User: One glutamate stands out among the otherwise uncharged helix residues at this site on a STAS-like domain-containing protein from Pasteurella multocida. How do mutations change the fit of an antibody Fv there?

Target: MKRKQMTNEIKIYVKDFSDDPFGRDDNDGPFNGDKFRREYLSDAFKKFDKIIVDFDGLQAFPGTSFIGSAFVGLMTIDKIPYQTILSKLEVLPKDSVYPETVKIILNTQRHLTIGRL

Starting Fv: VH: DVQLQESGPSLVKPSQTLSLTCSVTGDSIAENFYSWIRKFPGNRLEYMGFVLFGIRIHYNPSLKSRISITRDTSKNQYYLDLNSVTTEDTATYYCANMRTPYWGQGTLVTVSA VL: DIVLTQSPATLSVTPGNSVSLSCRASQSVSNNLHWYQQKSHESPRLLIKYAKKLESGIPSRFSGSGSGTDFTLSINSVETEDFGMYFCQQEYTKNLTFGGGTKLEIK

Predicted starting complex, target first:
Amino acid sequence: MKRKQMTNEIKIYVKDFSDDPFGRDDNDGPFNGDKFRREYLSDAFKKFDKIIVDFDGLQAFPGTSFIGSAFVGLMTIDKIPYQTILSKLEVLPKDSVYPETVKIILNTQRHLTIGRL
Amino acid sequence: DVQLQESGPSLVKPSQTLSLTCSVTGDSIAENFYSWIRKFPGNRLEYMGFVLFGIRIHYNPSLKSRISITRDTSKNQYYLDLNSVTTEDTATYYCANMRTPYWGQGTLVTVSA
Amino acid sequence: DIVLTQSPATLSVTPGNSVSLSCRASQSVSNNLHWYQQKSHESPRLLIKYAKKLESGIPSRFSGSGSGTDFTLSINSVETEDFGMYFCQQEYTKNLTFGGGTKLEIK
Repeated sequence: MKRKQMTNEIKIYVKDFSDDPFGRDDNDGPFNGDKFRREYLSDAFKKFDKIIVDFDGLQAFPGTSFIGSAFVGLMTIDKIPYQTILSKLEVLPKDSVYPETVKIILNTQRHLTIGRL
Repeated sequence: DVQLQESGPSLVKPSQTLSLTCSVTGDSIAENFYSWIRKFPGNRLEYMGFVLFGIRIHYNPSLKSRISITRDTSKNQYYLDLNSVTTEDTATYYCANMRTPYWGQGTLVTVSA
Repeated sequence: DIVLTQSPATLSVTPGNSVSLSCRASQSVSNNLHWYQQKSHESPRLLIKYAKKLESGIPSRFSGSGSGTDFTLSINSVETEDFGMYFCQQEYTKNLTFGGGTKLEIK
């Protein structure tokens, strides 16, 4: 029997947080991107080699404020390097616009992982 | 208060390039999903492609060899070029933001010798 | 890639009666199925998003149901302004597709 190194992974369904998430932080509403990052993403990126985030089943597109606060916050608040996020993160549904939306938002803000005040 | 307006020629000859402009007011094309869609005389709608956040462009695979979508964020405009047109490309062409959504009024382009 | 088949192609109805329009997808689109209305000489108008969510400003006589591959648009007590074309549209994949449409016409 040949053993391979196993990748530790977690799958996170955005709809388990909310089926209508939106906004940046608590000023915008209770199911916002900062809260999703704190409750679902922050620990996952520290503990797992692969993080799968699945956007299927929502009742609205969550908007760029939600996605930005959730994913860019990993760089700016959790201090996780951009390349580490790219290497660990997979976004589903694969053929939807979500993978490219998240990647564009992260890439546009990639400079923000350089030293915080 | 977002408005989209298609502009360009109403008549194009076969084998030429169909070129259209979408002018957007009240929203930034760099911050949204902007598409080209066309309606054929038989009321069939066809999605042609989109610009994602002014950066990434996706094309309908059936058109990929002939279509080009570009943008100019300083003018808040995006563009459609469809090469090597035939009479089967006669349609009403719409620009749209599919998320809010907003649609232009459409422009009829006839491809005829 | 994903084919949306609408039936019937034409539906004749007397104002005041109710109708149902069908949209079937060639593979699952989950809830990522939207309904548009298009009247003559007008741009398409979104009615229902994500299979069931009524768009702001659309009359409550419109409703949507279904998930996966089978979807229905219902119009309760059709009014004269409702006549025109109806399209389903999927955004489950980046290659967005429309159904062939149902023409709703006066009987």

Reply: That glutamate is E100, flanked by V97, T101 and I104. The heavy chain mostly faces this helical surface, while the light chain mostly meets loops around D20, D56 to F61 and P93 to S96. All structures and outcomes here are computed, not measured. Numbering is sequential along each chain. Antibody residues are marked heavy or light, and the rest belong to the target. Each trial is compared with the incumbent, the best design so far.

User: What happens with light Y92->V and light T93->I in CDR-L3?

Reply: The pair is predicted to be very damaging. Light Y92 originally rests against P93, and light T93 against D95. Losing a ring and placing a hydrocarbon beside an aspartate could both hurt, but the variant has no reliable pose to inspect.

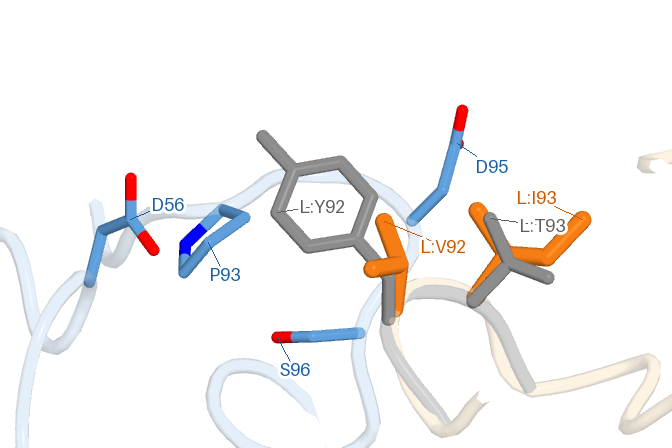
Light Y92->V and T93->I overlaid on the earlier pose near P93 and D95, with old side chains gray, new ones orange and target residues blue. In every panel, a dashed line is a polar contact in that particular model; the description keeps to bonds found in a majority of the models.

User: And heavy F33->L, heavy F53->L and light S30->T?

Reply: The modelled interaction gets far weaker. The heavy-chain rings cover F61 and V97 from CDR-H1, and T64, T101 and I104 from CDR-H2, while light S30 hydrogen-bonds to D56. With no dependable pose, the three effects cannot be separated.

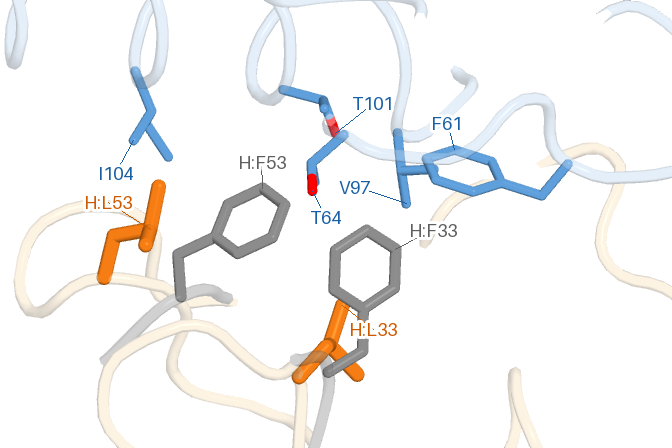
Heavy F53->L and F33->L overlaid on the earlier pose near F61, V97 and I104.

User: What about heavy F50->I, heavy I55->F and light K94->R?

Reply: These are predicted to be severely damaging, and the pose becomes uncertain. In the incumbent, heavy F50 meets V97 and heavy I55 grazes I104 and T108. Light K94 makes a backbone hydrogen bond with D95, lies along S96 and V97, and forms a salt bridge with E100. Arginine keeps that charge but changes its shape.

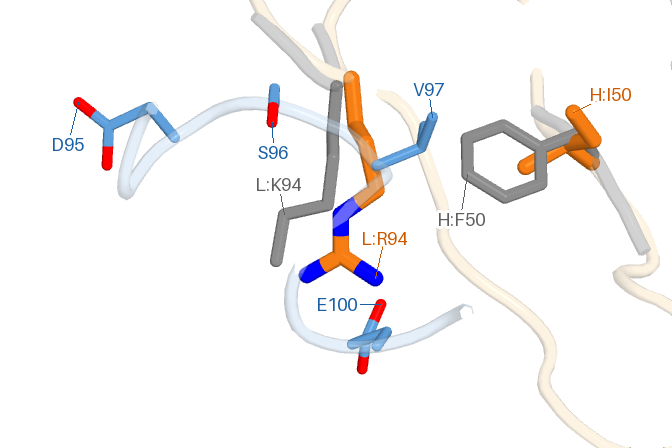
Light K94->R and heavy F50->I overlaid on the earlier pose near D95, V97 and E100.

User: How do heavy F33->W and heavy R99->K fare?

Reply: The modelled interaction weakens sharply. Both original residues touch F61, heavy R99 doing so from CDR-H3. Lysine lacks arginine's flat guanidinium group, which may suit an aromatic neighbour, though no trustworthy pose tests that idea.

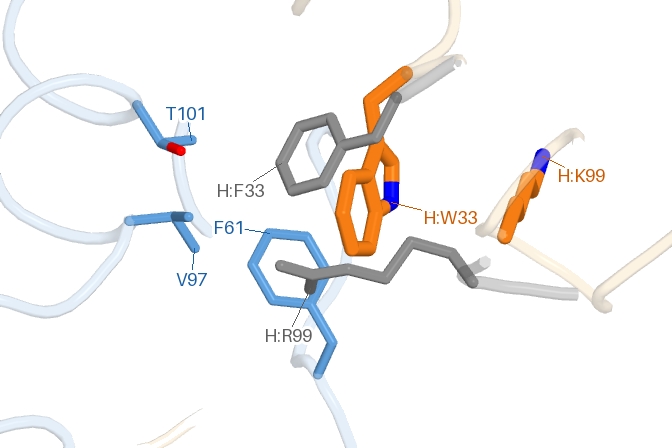
Heavy F33->W and R99->K overlaid on the earlier pose near F61 and V97.

User: Suppose light Y92->V comes with light S30->H?

Reply: That is predicted to be highly damaging. It removes the ring beside P93 and the small hydroxyl that bonds to D56, and no convincing placement emerges. Both losses involving light V92 include a second mutation, so valine's role stays unclear.

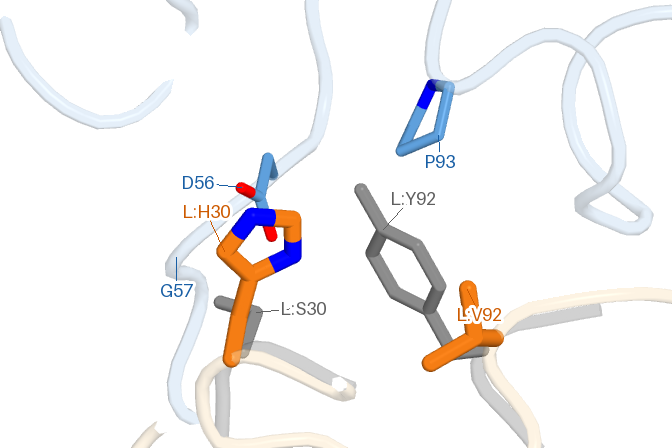
Light Y92->V and S30->H overlaid on the earlier pose near D56 and P93.

User: And light T93->V with light K94->R?

Reply: Again the modelled interaction is much weaker, with no settled pose. Valine matches threonine's shape but loses its polarity beside D95, while arginine changes the geometry of the charge facing E100. Either could matter.

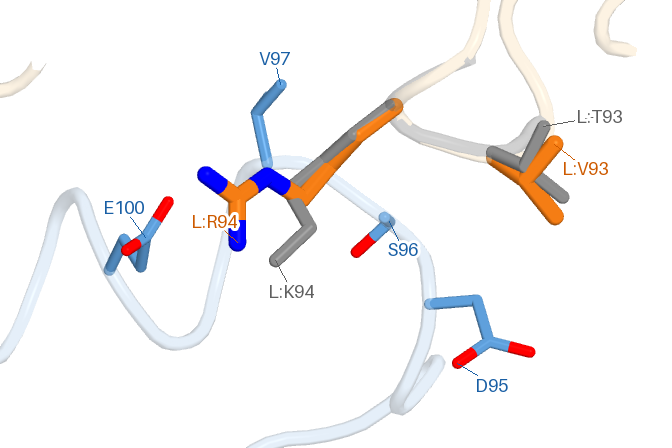
Light K94->R and T93->V overlaid on the earlier pose near D95 and E100.

User: What does heavy F33->W do alongside heavy I55->V?

Reply: The combination is predicted to be very damaging. It enlarges the ring over F61 and V97 and shortens a side chain that only just reaches I104. The pose is too uncertain to explain the loss.

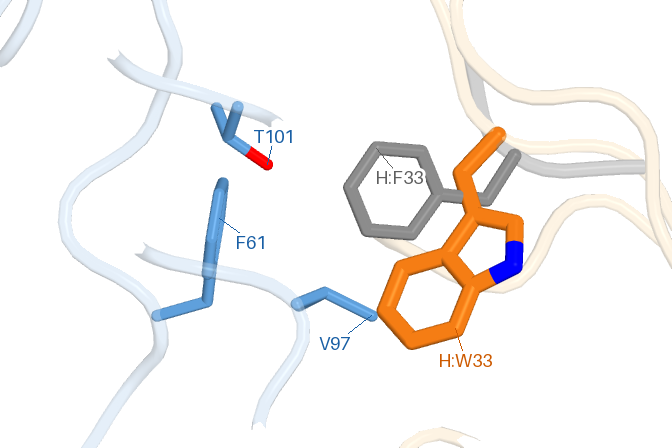
Heavy F33->W with F61, V97 and T101.

User: What about light N31->G, light Y92->W and light K94->I?

Reply: A far weaker modelled interaction results, without a reliable pose. In CDR-L1, light N31 normally touches G57 and hydrogen-bonds to the L58 backbone. Glycine removes that side chain, isoleucine removes a charge facing E100, and tryptophan adds bulk beside P93. The starting design stays the incumbent.

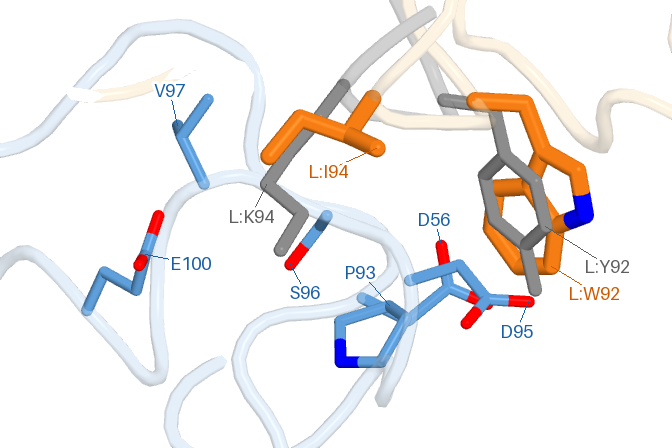
Light Y92->W and K94->I overlaid on the earlier pose near P93, D95 and E100.

User: How about heavy F33->W, heavy F53->L and heavy R56->K?

Reply: This set is predicted to be advantageous and becomes the incumbent. Heavy W33 keeps V97 but leaves F61. Heavy L53 gives up T64 and T101, keeps I104 and reaches I105, plausibly a good aliphatic match. Heavy K56 retains the salt bridge to E100 and also packs against it. Both heavy W33 and heavy L53 appear in earlier losses, so their company seems to matter.

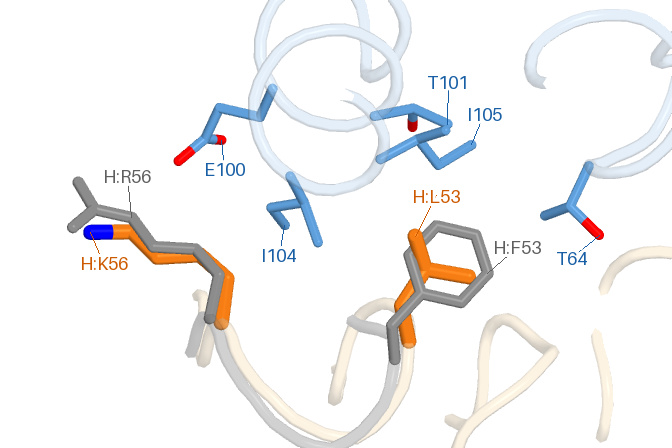
Heavy F53->L and R56->K with E100, I104 and I105.

User: What follows from light N31->F and light K53->R?

Reply: The modelled interaction gets stronger, and both carry forward. Light F31 trades the L58 hydrogen bond for contact with Q59, still touching G57. In CDR-L2, light R53 keeps the D20 salt bridge and also engages Q59 and its backbone. Elsewhere, heavy I55 settles against I104 and light Y92 bonds to D56, while heavy L53 loses I105 and heavy H58 loses a hydrogen bond to E100. Neither mutation can take sole credit.

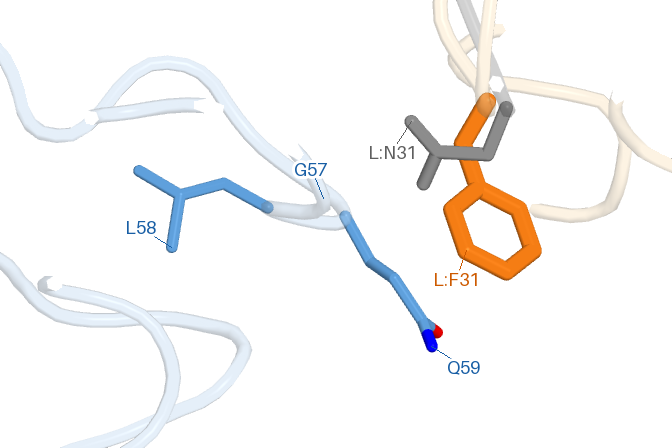
Light N31->F with G57, L58 and Q59.

User: And light S30->T with light T93->N?

Reply: They are predicted to be strongly damaging. Light T30 only brushes D56 and G57, losing serine's hydrogen bond, and light F31 slips off G57. Light N93 still touches D95. Threonine's extra methyl may misplace the hydroxyl, though that mutation is not isolated.

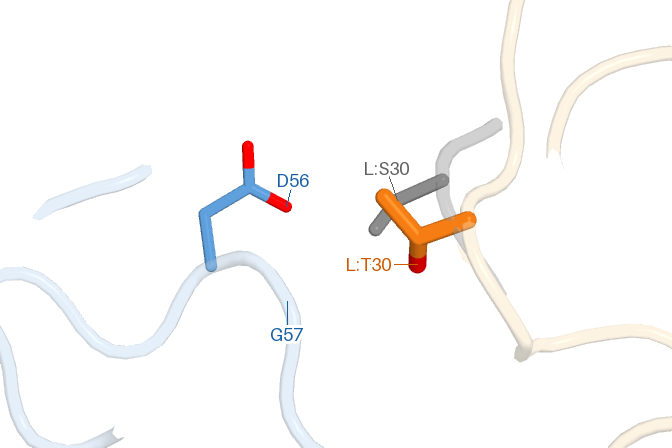
Light S30->T with D56 and G57.

User: What about heavy K56->R, heavy H58->Y and light R53->K?

Reply: Together they are predicted to be tolerated, with no clear change, so the incumbent stays. Heavy R56 lies against E100 as lysine does, and heavy Y58 reaches E100 where histidine has no steady contact. Light K53 preserves arginine's contacts with D20 and Q59, while light K94 loses its packing against D95. Either basic residue seems workable at both positions.

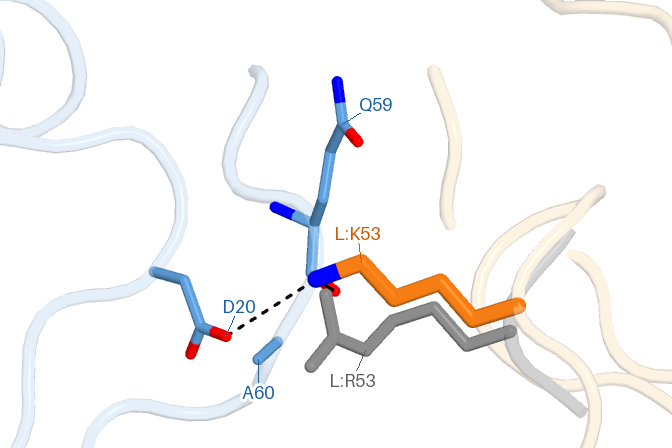
Light R53->K with D20, Q59 and A60.

User: How do heavy L52->V and light Y92->R compare?

Reply: The modelled interaction becomes far weaker. Light R92 keeps P93 and replaces tyrosine's hydrogen bond to D56 with salt bridges to D56 and D95, and heavy W33 gains F61 and T101. However, heavy V52 holds I104 but loses E100, light S30 loses its bond to D56, and light F31 leaves G57. The new charge pairs apparently cannot offset the disturbed fit.

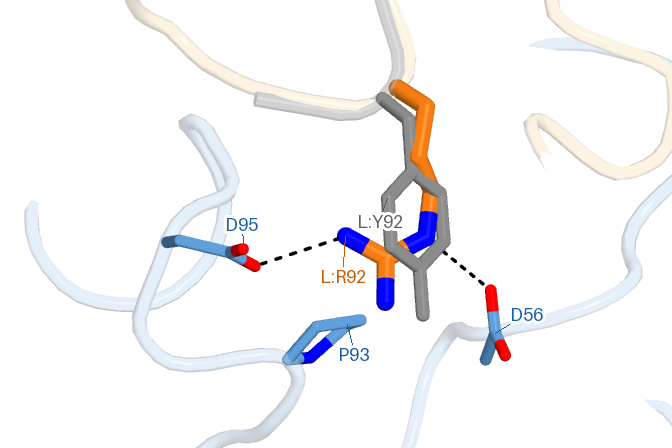
Light Y92->R with D56, P93 and D95.

User: What if heavy H58->Y is paired with light F31->N?

Reply: This pair is predicted to be advantageous and gives a new incumbent. Heavy Y58 packs against E100, and light N31 gives up Q59 but restores the L58 backbone bond. Heavy F50 regains V97, although light Y92 loses D56 and light Y50 stops packing against F61. The result suggests that a ring at light position 31 is dispensable.

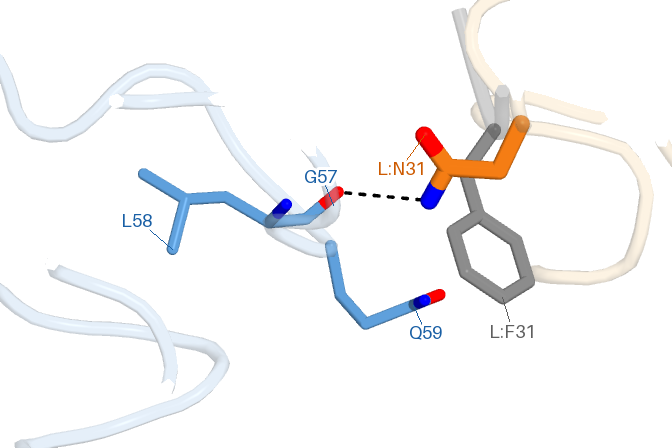
Light F31->N with G57, L58 and Q59.

User: And heavy Y58->W with light N31->R?

Reply: They are predicted to be tolerated, scarcely changing the result, and are not kept. Heavy W58 has no steady contact in place of tyrosine's with E100, and heavy F50 loses V97. Light R31 exchanges the L58 bond for packing on Q59, as phenylalanine does. That position appears accommodating.

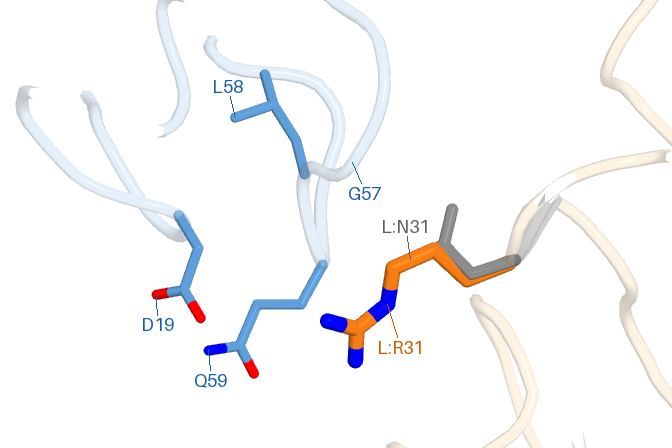
Light N31->R with D19, G57, L58 and Q59.

User: What do heavy F50->W and heavy I55->T do?

Reply: They make the modelled interaction much weaker. Heavy W50 still meets V97, but heavy T55 hardly reaches I104. A smaller, polar side chain probably covers that isoleucine poorly, and tryptophan's bulk may also contribute.

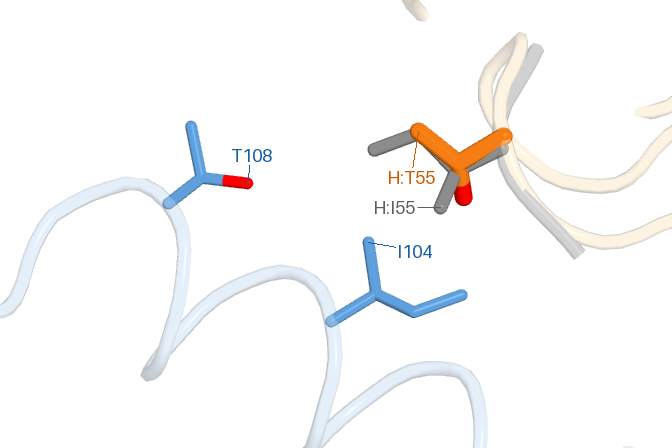
Heavy I55->T with I104 and T108.

User: What about heavy I55->V, light S30->G and light T93->R?

Reply: The prediction is that they are very damaging. Heavy V55 keeps I104 and light R93 adds a salt bridge to D95, but light G30 cannot replace serine's bond to D56. Light N31 shifts from G57 to Q59, and light R53 loses its bond to the Q59 backbone. Loosening along that loop may outweigh the added charge pair.

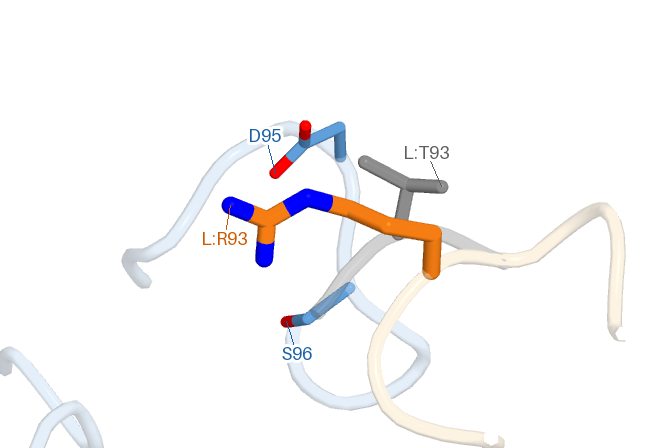
Light T93->R with D95 and S96.

User: And heavy E31->R with heavy L52->A?

Reply: The modelled interaction is far weaker, and no credible pose remains. Heavy E31 only skims T64, whereas heavy L52 spans E100 and I104. Trimming that leucine is the likelier cause, though the charge reversal could matter too.

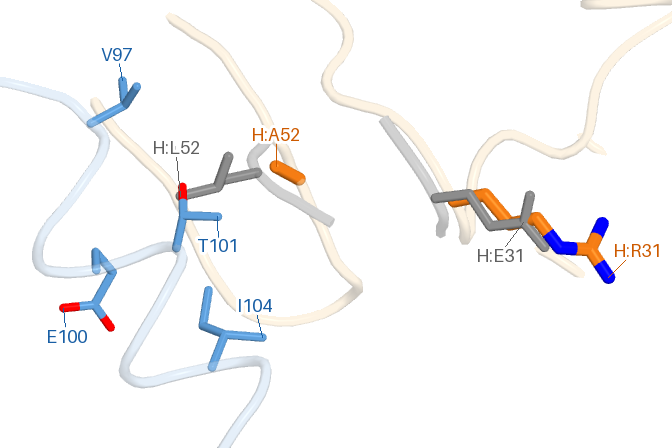
Heavy L52->A and E31->R overlaid on the earlier pose near E100 and I104.

User: Which design is best overall?

Reply: The one carrying heavy F33->W, F53->L, R56->K and H58->Y, plus light K53->R. Its modelled interaction is far stronger than the starting design's, and its interface is confidently predicted.

Final Fv: VH: DVQLQESGPSLVKPSQTLSLTCSVTGDSIAENWYSWIRKFPGNRLEYMGFVLLGIKIYYNPSLKSRISITRDTSKNQYYLDLNSVTTEDTATYYCANMRTPYWGQGTLVTVSA VL: DIVLTQSPATLSVTPGNSVSLSCRASQSVSNNLHWYQQKSHESPRLLIKYAKRLESGIPSRFSGSGSGTDFTLSINSVETEDFGMYFCQQEYTKNLTFGGGTKLEIK

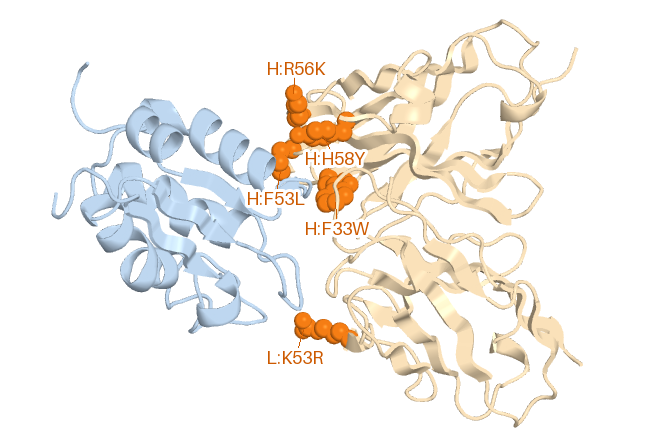
The final complex, with the target pale blue, the binder pale orange and side chains that differ from the start as orange spheres.

User: So what does this target want from a binder?

Reply: On the helix, the predictions favor nonpolar cover: aromatic heavy W33 and F50 over V97, and aliphatic heavy L52, L53 and I55 around I104 and I105. At E100 they favor packing from heavy L52, a long basic residue at heavy 56 and tyrosine at heavy 58.

Along the loops, they favor well-placed polar groups: light S30 at D56, a basic residue at light 53 for D20, and light Y50 bonding to the F61 backbone, with heavy R99 against F61 itself. Light N31 suits the L58 backbone, though larger residues also fit. Light Y92, T93 and K94 hold the stretch from P93 to D95.

The predictions disfavor variants that shorten heavy L52 or I55, replace light S30, or alter those CDR-L3 residues, even when salt bridges are added. Since every trial combines mutations, these preferences are inferences about individual positions.